Mutating a nanobody against an ArsR family regulator

The target is an ArsR family transcriptional regulator from Cutibacterium granulosum: MGKYEDQPDREAIRLVHVCRALGDPLRLEAAALLFEAGELRCGDLAKSLGVPLSTLSPHLKTLREAGVTSARKEGTTRWSSLRVDDLNARFPGLVTALVAERSDHS

The starting nanobody, numbered sequentially along its chain, is: EVQLVESGGGLVQTGGSLRLSCTASGSISSLWNIGWYRQVPGTQYELVAGIVDGDTINYEDSVKGRFTISRDNAKNTLYLQMNSLKPEDTGMYYCAGRKRGQLELSWGQGTQVTVSS

Predicted complex (target, then binder):
Amino acid sequence: MGKYEDQPDREAIRLVHVCRALGDPLRLEAAALLFEAGELRCGDLAKSLGVPLSTLSPHLKTLREAGVTSARKEGTTRWSSLRVDDLNARFPGLVTALVAERSDHS
Amino acid sequence: EVQLVESGGGLVQTGGSLRLSCTASGSISSLWNIGWYRQVPGTQYELVAGIVDGDTINYEDSVKGRFTISRDNAKNTLYLQMNSLKPEDTGMYYCAGRKRGQLELSWGQGTQVTVSS
Repeated sequence: MGKYEDQPDREAIRLVHVCRALGDPLRLEAAALLFEAGELRCGDLAKSLGVPLSTLSPHLKTLREAGVTSARKEGTTRWSSLRVDDLNARFPGLVTALVAERSDHS
Repeated sequence: EVQLVESGGGLVQTGGSLRLSCTASGSISSLWNIGWYRQVPGTQYELVAGIVDGDTINYEDSVKGRFTISRDNAKNTLYLQMNSLKPEDTGMYYCAGRKRGQLELSWGQGTQVTVSS
């Protein structure tokens, strides 16, 4: 049973905050990886991104506070996920654009 | 799938230096990230230094100012210059990286670094 960390309600998510949060190469790749995986342990996400967890943590906070990601604690483990349904409801097309480069395998 | 091969490990005294090399089978510049990881016996792997999105460099706090990561795209080689080595730097050092769109890192076989007092 996990406990979600503070995040804006769907209706409070603002596009300018989302764009600012995604306007960083590391945060953009983090969001894309979370879309691909669904949910990742924060340590596993940091490992995949090639950065120390201490470097990633403030970036995850930025993404969460903007409403791009959710964070869930389950015991000592913190999980991160992309808020796909909320972002799709608020900004149709945004998630598709975010992951567009990953379709180079077609 | 990129293949990575490390070299340059060895035995060195405290205060000494080593330079690790990692050669890639494919274009090293096409990787979204590539970096050096180490495993001290009885511990988890930790990032030592990495290059992300072509040019952003990150170091673990314990090596800042002592280690320098660099790459030579023409030689398809990643380097780690390790100065002022301490016994706690002892471990197996791995080169690892991935292309954009991949979740998992590709890992080399590792090179041993041993720092004696």

Every structure and effect described here is computed by a prediction model, and no binding was measured.

Mutant 1. The starting nanobody receives N58->V in CDR2 and R100->Y in CDR3, and the calculation strongly disfavors the pair. Originally, N58 only grazes the target's V51, P52 and T55, while R100 forms salt bridges with the target's E29 and E101. The model cannot place the mutant reliably, so there are no new contacts to inspect. A bulky, uncharged tyrosine may fit poorly by the glutamates, but its effect cannot be separated from the valine's. The starting sequence remains the working design.

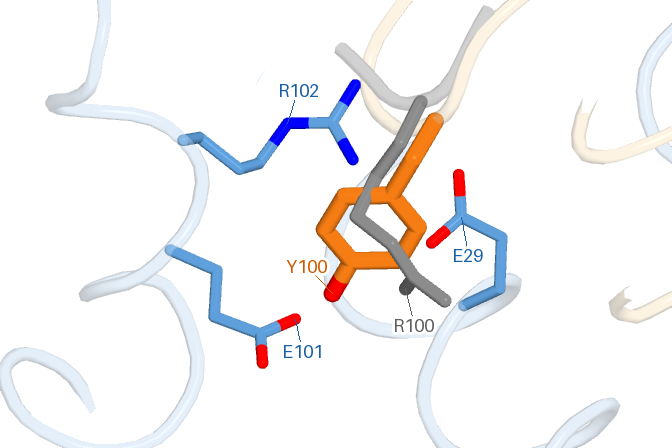
R100->Y laid onto the earlier design's pose near target E29, E101 and R102, with the old side chain gray, the new one orange and target residues blue. These views use one predicted model apiece and draw its polar contacts as dashes; the text follows the consensus of the predictions, so the two can differ.

Mutant 2. With R100->T and L105->S, both in CDR3, computed binding goes down. Threonine gives up the arginine's salt bridges and rests against the target's R102, while serine loses the leucine's contact with the target's K47. The backbone of nanobody G101 gains a hydrogen bond to target E29, but nanobody R98 loses one to target S48. The losses appear to outweigh the gains, though either mutation could be responsible. Neither is kept.

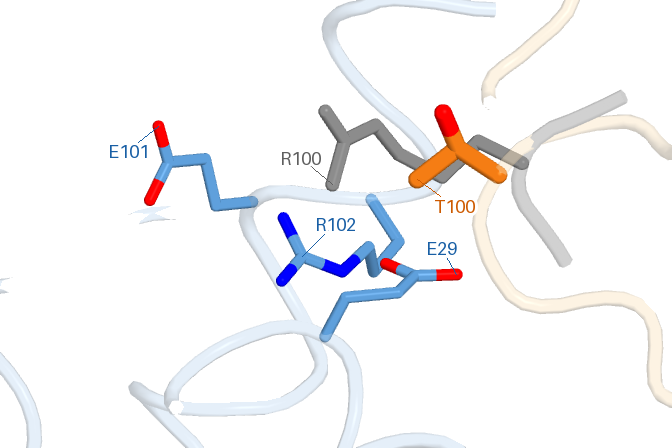
R100->T with target residues E29, E101 and R102.

Mutant 3. R100->S is made alone, and the predicted effect is positive. In place of the salt bridges, serine hydrogen-bonds to the target's E29 and R102. A hydroxyl can both donate and accept hydrogen bonds, which may suit a site with acidic and basic neighbors. Threonine did not make these bonds, so exact fit probably matters too.

Other contacts shift as well. The nanobody's Y37 gains a hydrogen bond to the backbone of target K47, and its V52 and N58 settle against target V51. Its N33 loses a hydrogen bond to the target's L49 backbone and a contact with target G50, and its R98 loses a hydrogen bond to target S48. This mutant becomes the working design.

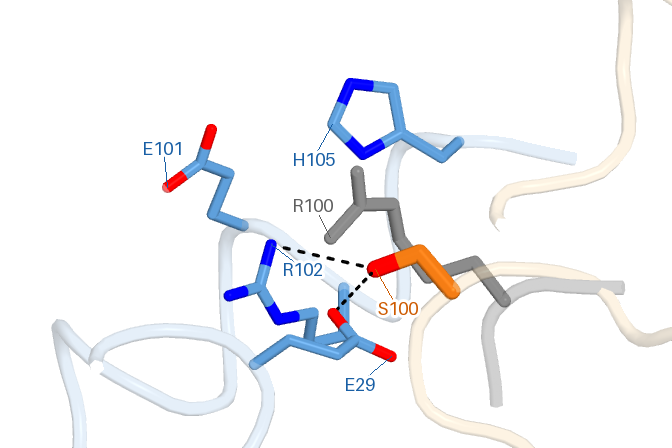
R100->S with target residues E29, E101, R102 and H105.

Mutant 4. Combining Y59->H in CDR2 with R98->S in CDR3 makes the nanobody much less likely to bind, by the model. Y59 has only a faint contact with the target's P52. R98 does far more: it lies against the target's E29, L33 and S48, forms a salt bridge with E29 and hydrogen-bonds to the S48 backbone. No dependable complex is predicted for the mutant. Serine has neither arginine's reach nor its charge, making it the likelier cause, although it is not tested alone. Both mutations are dropped.

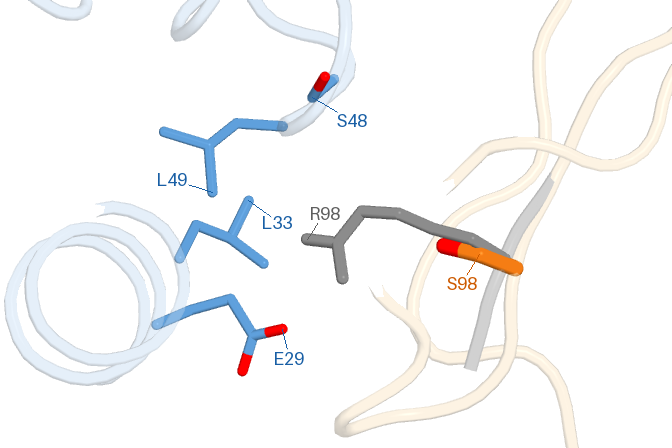
R98->S laid onto the earlier design's pose, with target residues E29, L33, S48 and L49.

Mutant 5. V52->H in CDR2, together with the reversion S100->R, leaves computed binding about the same. Valine sits against the target's G50 and V51, whereas the more polar histidine only brushes its L26, L49 and V51. The restored arginine trades the serine's hydrogen bonds for a salt bridge with target E29, a contact with E101 and a backbone-to-backbone hydrogen bond with target S103. The two effects may offset each other, or both may be small here. Serine is evidently not the only workable residue at position 100, but the working design stays as it is.

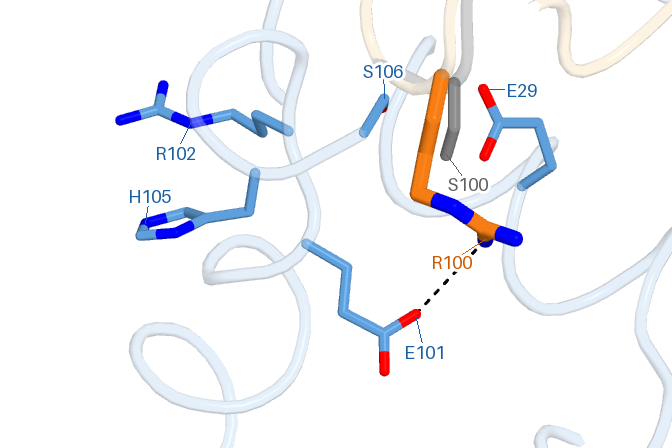
S100->R with target residues E29, E101, R102, H105 and S106.

Mutant 6. The triple mutation N58->F, R98->E and G101->H has a large negative predicted effect. In the working design, N58 touches the target's V51 and P52, R98 pairs with its E29, and the G101 backbone hydrogen-bonds to that same glutamate. The mutant's position on the target is too uncertain to read. Glutamate at 98 would put like charges together, and replacing glycine could restrict the CDR3 backbone. Both are plausible causes, as is the larger ring at 58, and none of the mutations is retained.

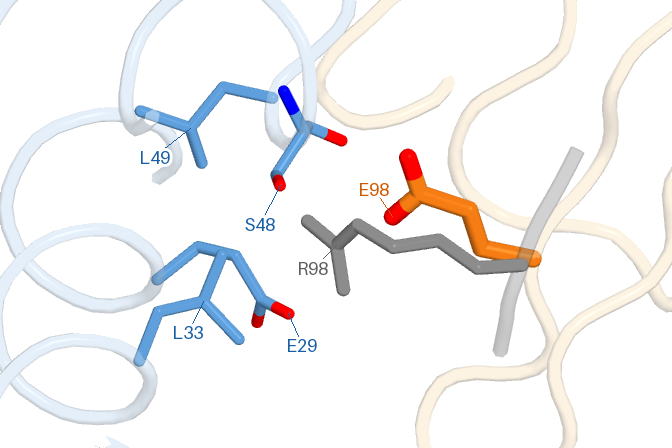
R98->E laid onto the earlier design's pose, with target residues E29, L33, S48 and L49.

Mutant 7. W32->Q in CDR1 and K99->R in CDR3 are together disfavored by the calculation. The tryptophan covers the target's L26, E29 and L49, while glutamine keeps only E29. Position 99 goes from a marginal contact with target E29 to no consistent contact. Nanobody V52 also parts from target V51, and nanobody D53 from target P25. Removing a broad ring from the two leucines is the more natural explanation, since glutamine offers little nonpolar surface. The working design is unchanged.

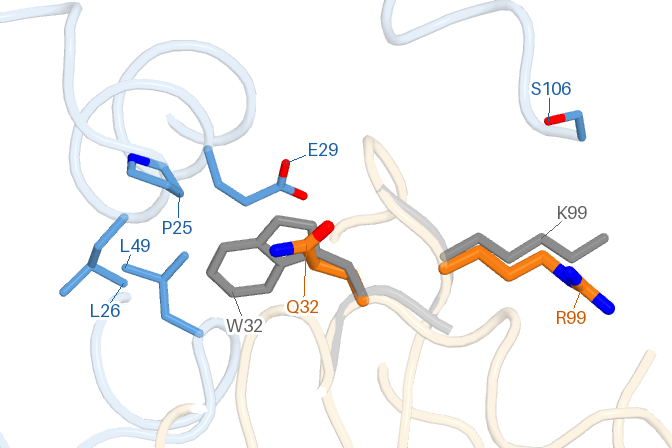
W32->Q and K99->R with target residues P25, L26, E29, L49 and S106.

Mutant 8. When V52->I in CDR2 is paired with E104->Y in CDR3, computed binding goes up. Isoleucine keeps the valine's contacts with the target's G50 and V51 and also reaches its L26. The extra carbon plausibly fills more of this hydrophobic patch. Neither residue at nanobody position 104 touches the target consistently, but removing a charge there could act indirectly, so the credit cannot go to isoleucine alone. Both mutations enter the working design.

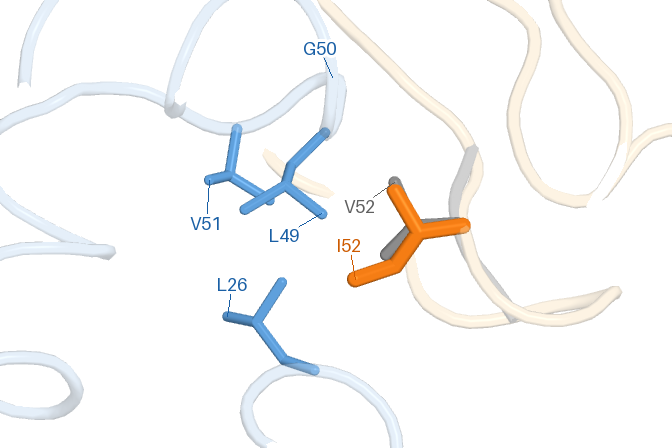
V52->I with target residues L26, L49, G50 and V51.

Mutant 9. The single mutation N58->H in CDR2 has an essentially neutral predicted effect. Histidine lies against the target's V51 and P52, just as asparagine does. The position seems to accept either polar side chain, with no evident benefit from the ring. The working design keeps N58.

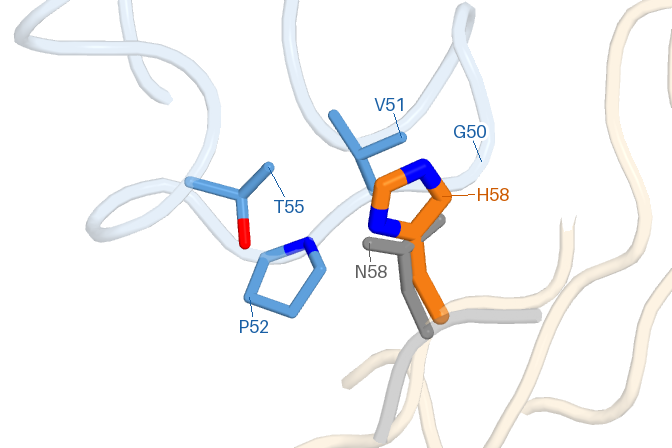
N58->H with target residues G50, V51, P52 and T55.

Mutant 10. Three CDR2 mutations, D55->G, T56->S and N58->H, make the nanobody more likely to bind, by the model. Its positions 55 and 56 have no lasting contact with the target before or after. H58 retains the contact with target V51 but not P52, and nanobody D53 loosens from target P25. These contacts do not explain the gain. Since N58->H alone was neutral, the other mutations probably contribute, perhaps by changing the loop's shape or charge. All three are carried forward.

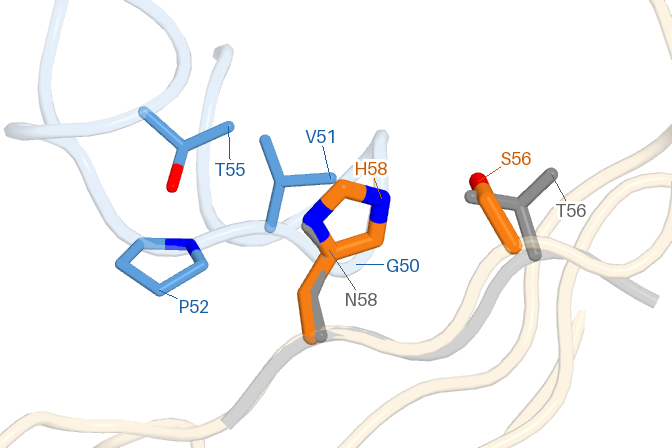
N58->H and T56->S with target residues G50, V51, P52 and T55.

Mutant 11. G50->R and D53->E, both in CDR2, send computed binding sharply down. Beforehand, the nanobody's G50 just skims the target's own G50, and D53 has only a slight contact with target P25. The model finds no convincing arrangement for the mutant. A light contact at a glycine need not mean there is spare room, and a long, charged arginine may crowd the target's loop. The glutamate's share is unknown, and the pair is discarded.

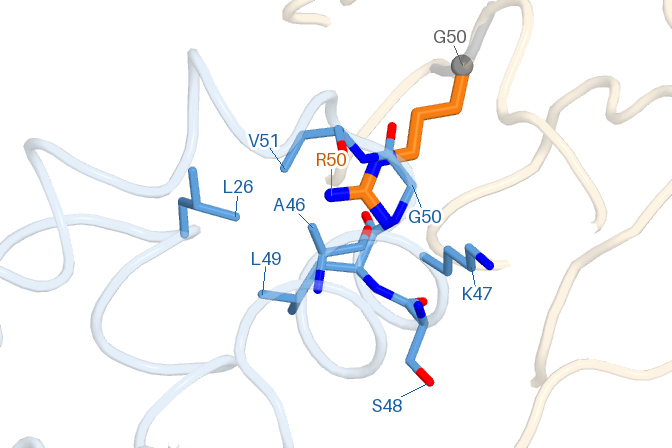
Nanobody G50->R laid onto the earlier design's pose, with target residues L26 and A46 through V51.

Mutant 12. N33->L in CDR1, with S100->N and L103->F in CDR3, is heavily disfavored by the calculation. All three sites meet the target in the working design: N33 at L49, S100 through hydrogen bonds to E29 and R102, and L103 at A37 and L40, with a backbone hydrogen bond to S48. The mutant yields no trustworthy complex. Phenylalanine may be too large for the leucine's site, or asparagine may miss the serine's bonding geometry, but no single cause can be assigned. None is adopted.

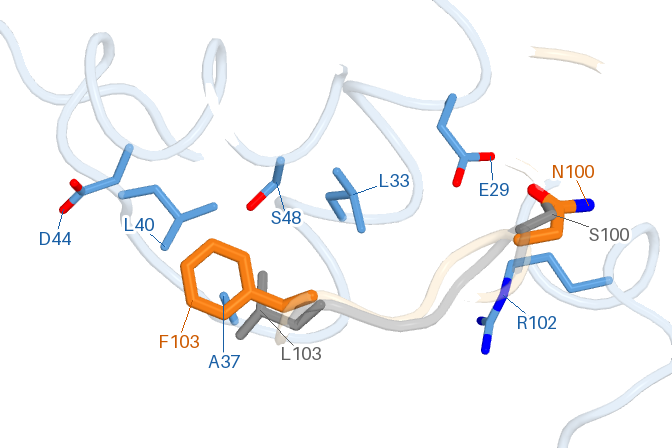
L103->F and S100->N with target residues E29, L33, A37, L40, D44, S48 and R102.

Mutant 13. For W32->F alone, the predicted effect is negative. Phenylalanine touches the target's P25 and E29 but loses the tryptophan's contacts with L26 and L49. Glutamine lost the same leucines in mutant 7. This suggests that an aromatic ring is not enough, and that the breadth of tryptophan's fused rings is what spans the patch. W32 stays.

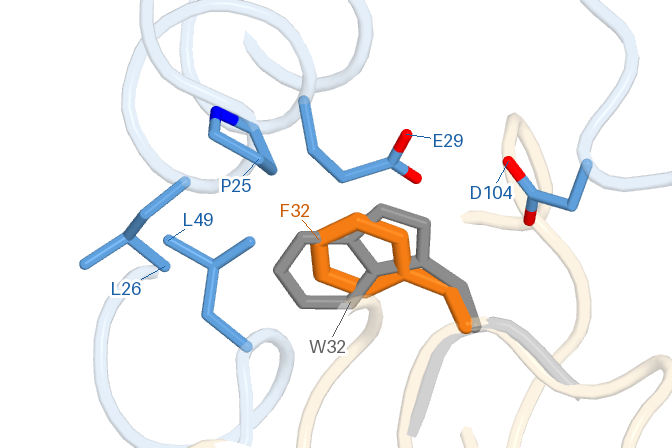
W32->F with target residues P25, L26, E29, L49 and D104.

Mutant 14. L105->D in CDR3 leaves the nanobody far less likely to bind, by the model. Both side chains make only glancing contact with the target's K47 and S48, and aspartate forms no salt bridge with the lysine. Nearby, nanobody L103 shifts from target L40 toward L33 and E36, while nanobody N33 regains its hydrogen bond to the target's L49 backbone. These changes do not readily explain so large a drop. Leucine may help support CDR3 in a way that a short polar side chain cannot, which would also fit the serine in mutant 2. L105 is retained.

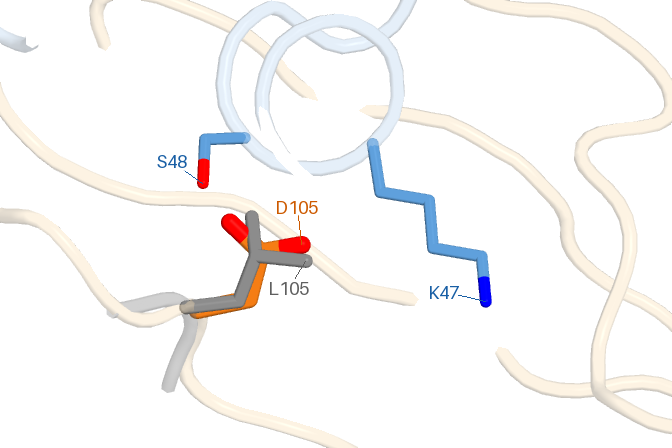
L105->D with target residues K47 and S48.

Mutant 15. With D53->N, H58->N and S100->P, computed binding falls steeply. Position 53 loses its faint contact with target P25, while N58 touches target P52 as well as V51. Proline has no hydroxyl or backbone NH, and it merely grazes the target's E29, R102 and H105 where serine made hydrogen bonds. The nanobody's G101 and Y45 lose their backbone hydrogen bonds to target E29 and K47, respectively. Its R98 loses packing against target S48 and comes near the like-charged target R102. Distortion of CDR3 by proline is a reasonable inference, though the mutation is not isolated. The working design stands.

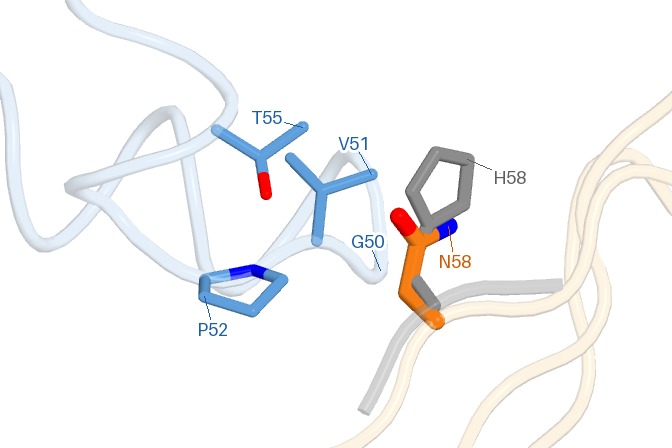
H58->N with target residues G50, V51, P52 and T55.

Mutant 16. I52->L, Y59->F and S100->N together have a strongly negative predicted effect. Before mutation, I52 rests on the target's L26 and V51, Y59 is at the edge of its P52, and S100 bonds to its E29 and R102. Afterward, the model cannot settle on a binding position. S100->N also appears in mutant 12, which makes it a suspect, but leucine's different branching or the loss of the tyrosine hydroxyl could matter too. These mutations are left out.

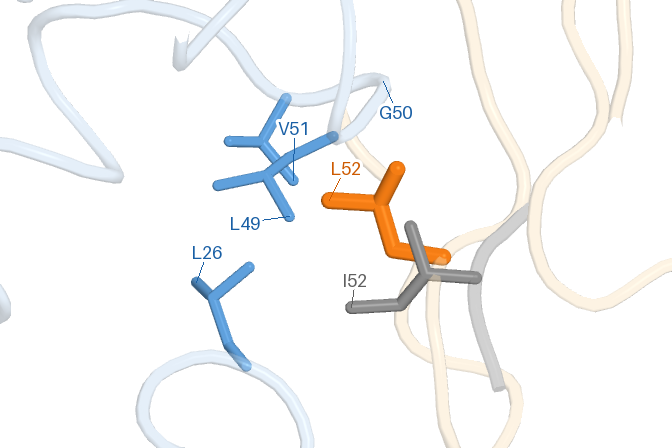
I52->L laid onto the earlier design's pose, with target residues L26, L49, G50 and V51.

Mutant 17. K99->R alone is neither favored nor disfavored by the calculation. Lysine and arginine carry the same charge, and both only brush the target's E29. This supports reading mutant 7 mainly as the loss of W32, although the surrounding sequence has since changed. K99 is kept.

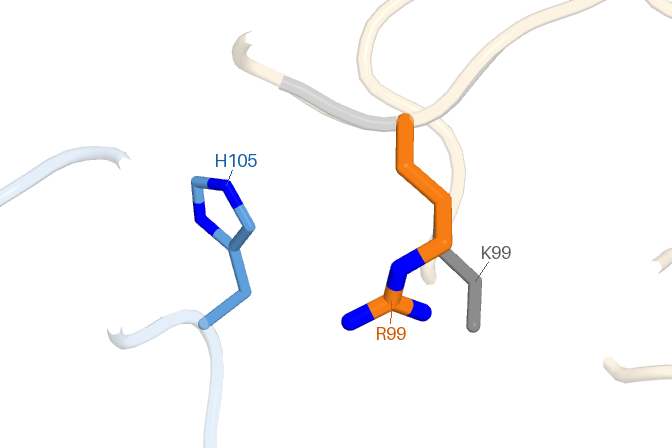
K99->R with target residue H105.

The best design overall is mutant 10, which the calculation favors over the start by a large margin, with a confidently predicted interface. It carries V52->I, D55->G, T56->S, N58->H, R100->S and E104->Y.

Its sequence is: EVQLVESGGGLVQTGGSLRLSCTASGSISSLWNIGWYRQVPGTQYELVAGIIDGGSIHYEDSVKGRFTISRDNAKNTLYLQMNSLKPEDTGMYYCAGRKSGQLYLSWGQGTQVTVSS

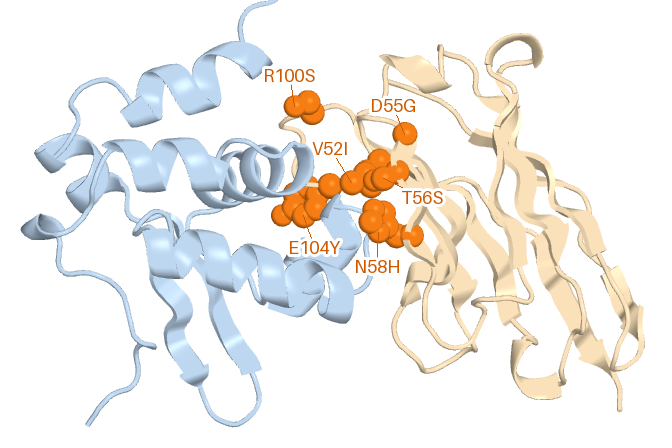
The whole final complex, with the target pale blue, the nanobody pale orange and the side chains that differ from the start as orange spheres.

Against this target, the predictions favor nonpolar cover for the patch formed by its L26, L49 and V51. The nanobody supplies this with a broad tryptophan at 32 and a branched isoleucine at 52, supported by N33, H58 and framework L47. Around the target's E29, they favor a long, positive arginine at 98, a small hydrogen-bonding serine at 100 and a glycine at 101 whose backbone joins in. Nanobody L103 provides an aliphatic contact with the target's A37 and L40, while framework Y37, Q44 and Y45 hydrogen-bond to the target's K47. Those framework contacts are not tested by mutation.

The clearest things to avoid, by the model, are phenylalanine in place of W32 and aspartate in place of L105, each disfavored on its own. Replacing R98, enlarging the nanobody's G50 and putting asparagine or proline at 100 appear only in strongly disfavored combinations, so they are risks with less certain causes. The predictions tolerate conservative exchanges at 58 and 99, and they favor the set of CDR2 changes that includes G55 and S56, even though neither residue holds a steady contact with the target.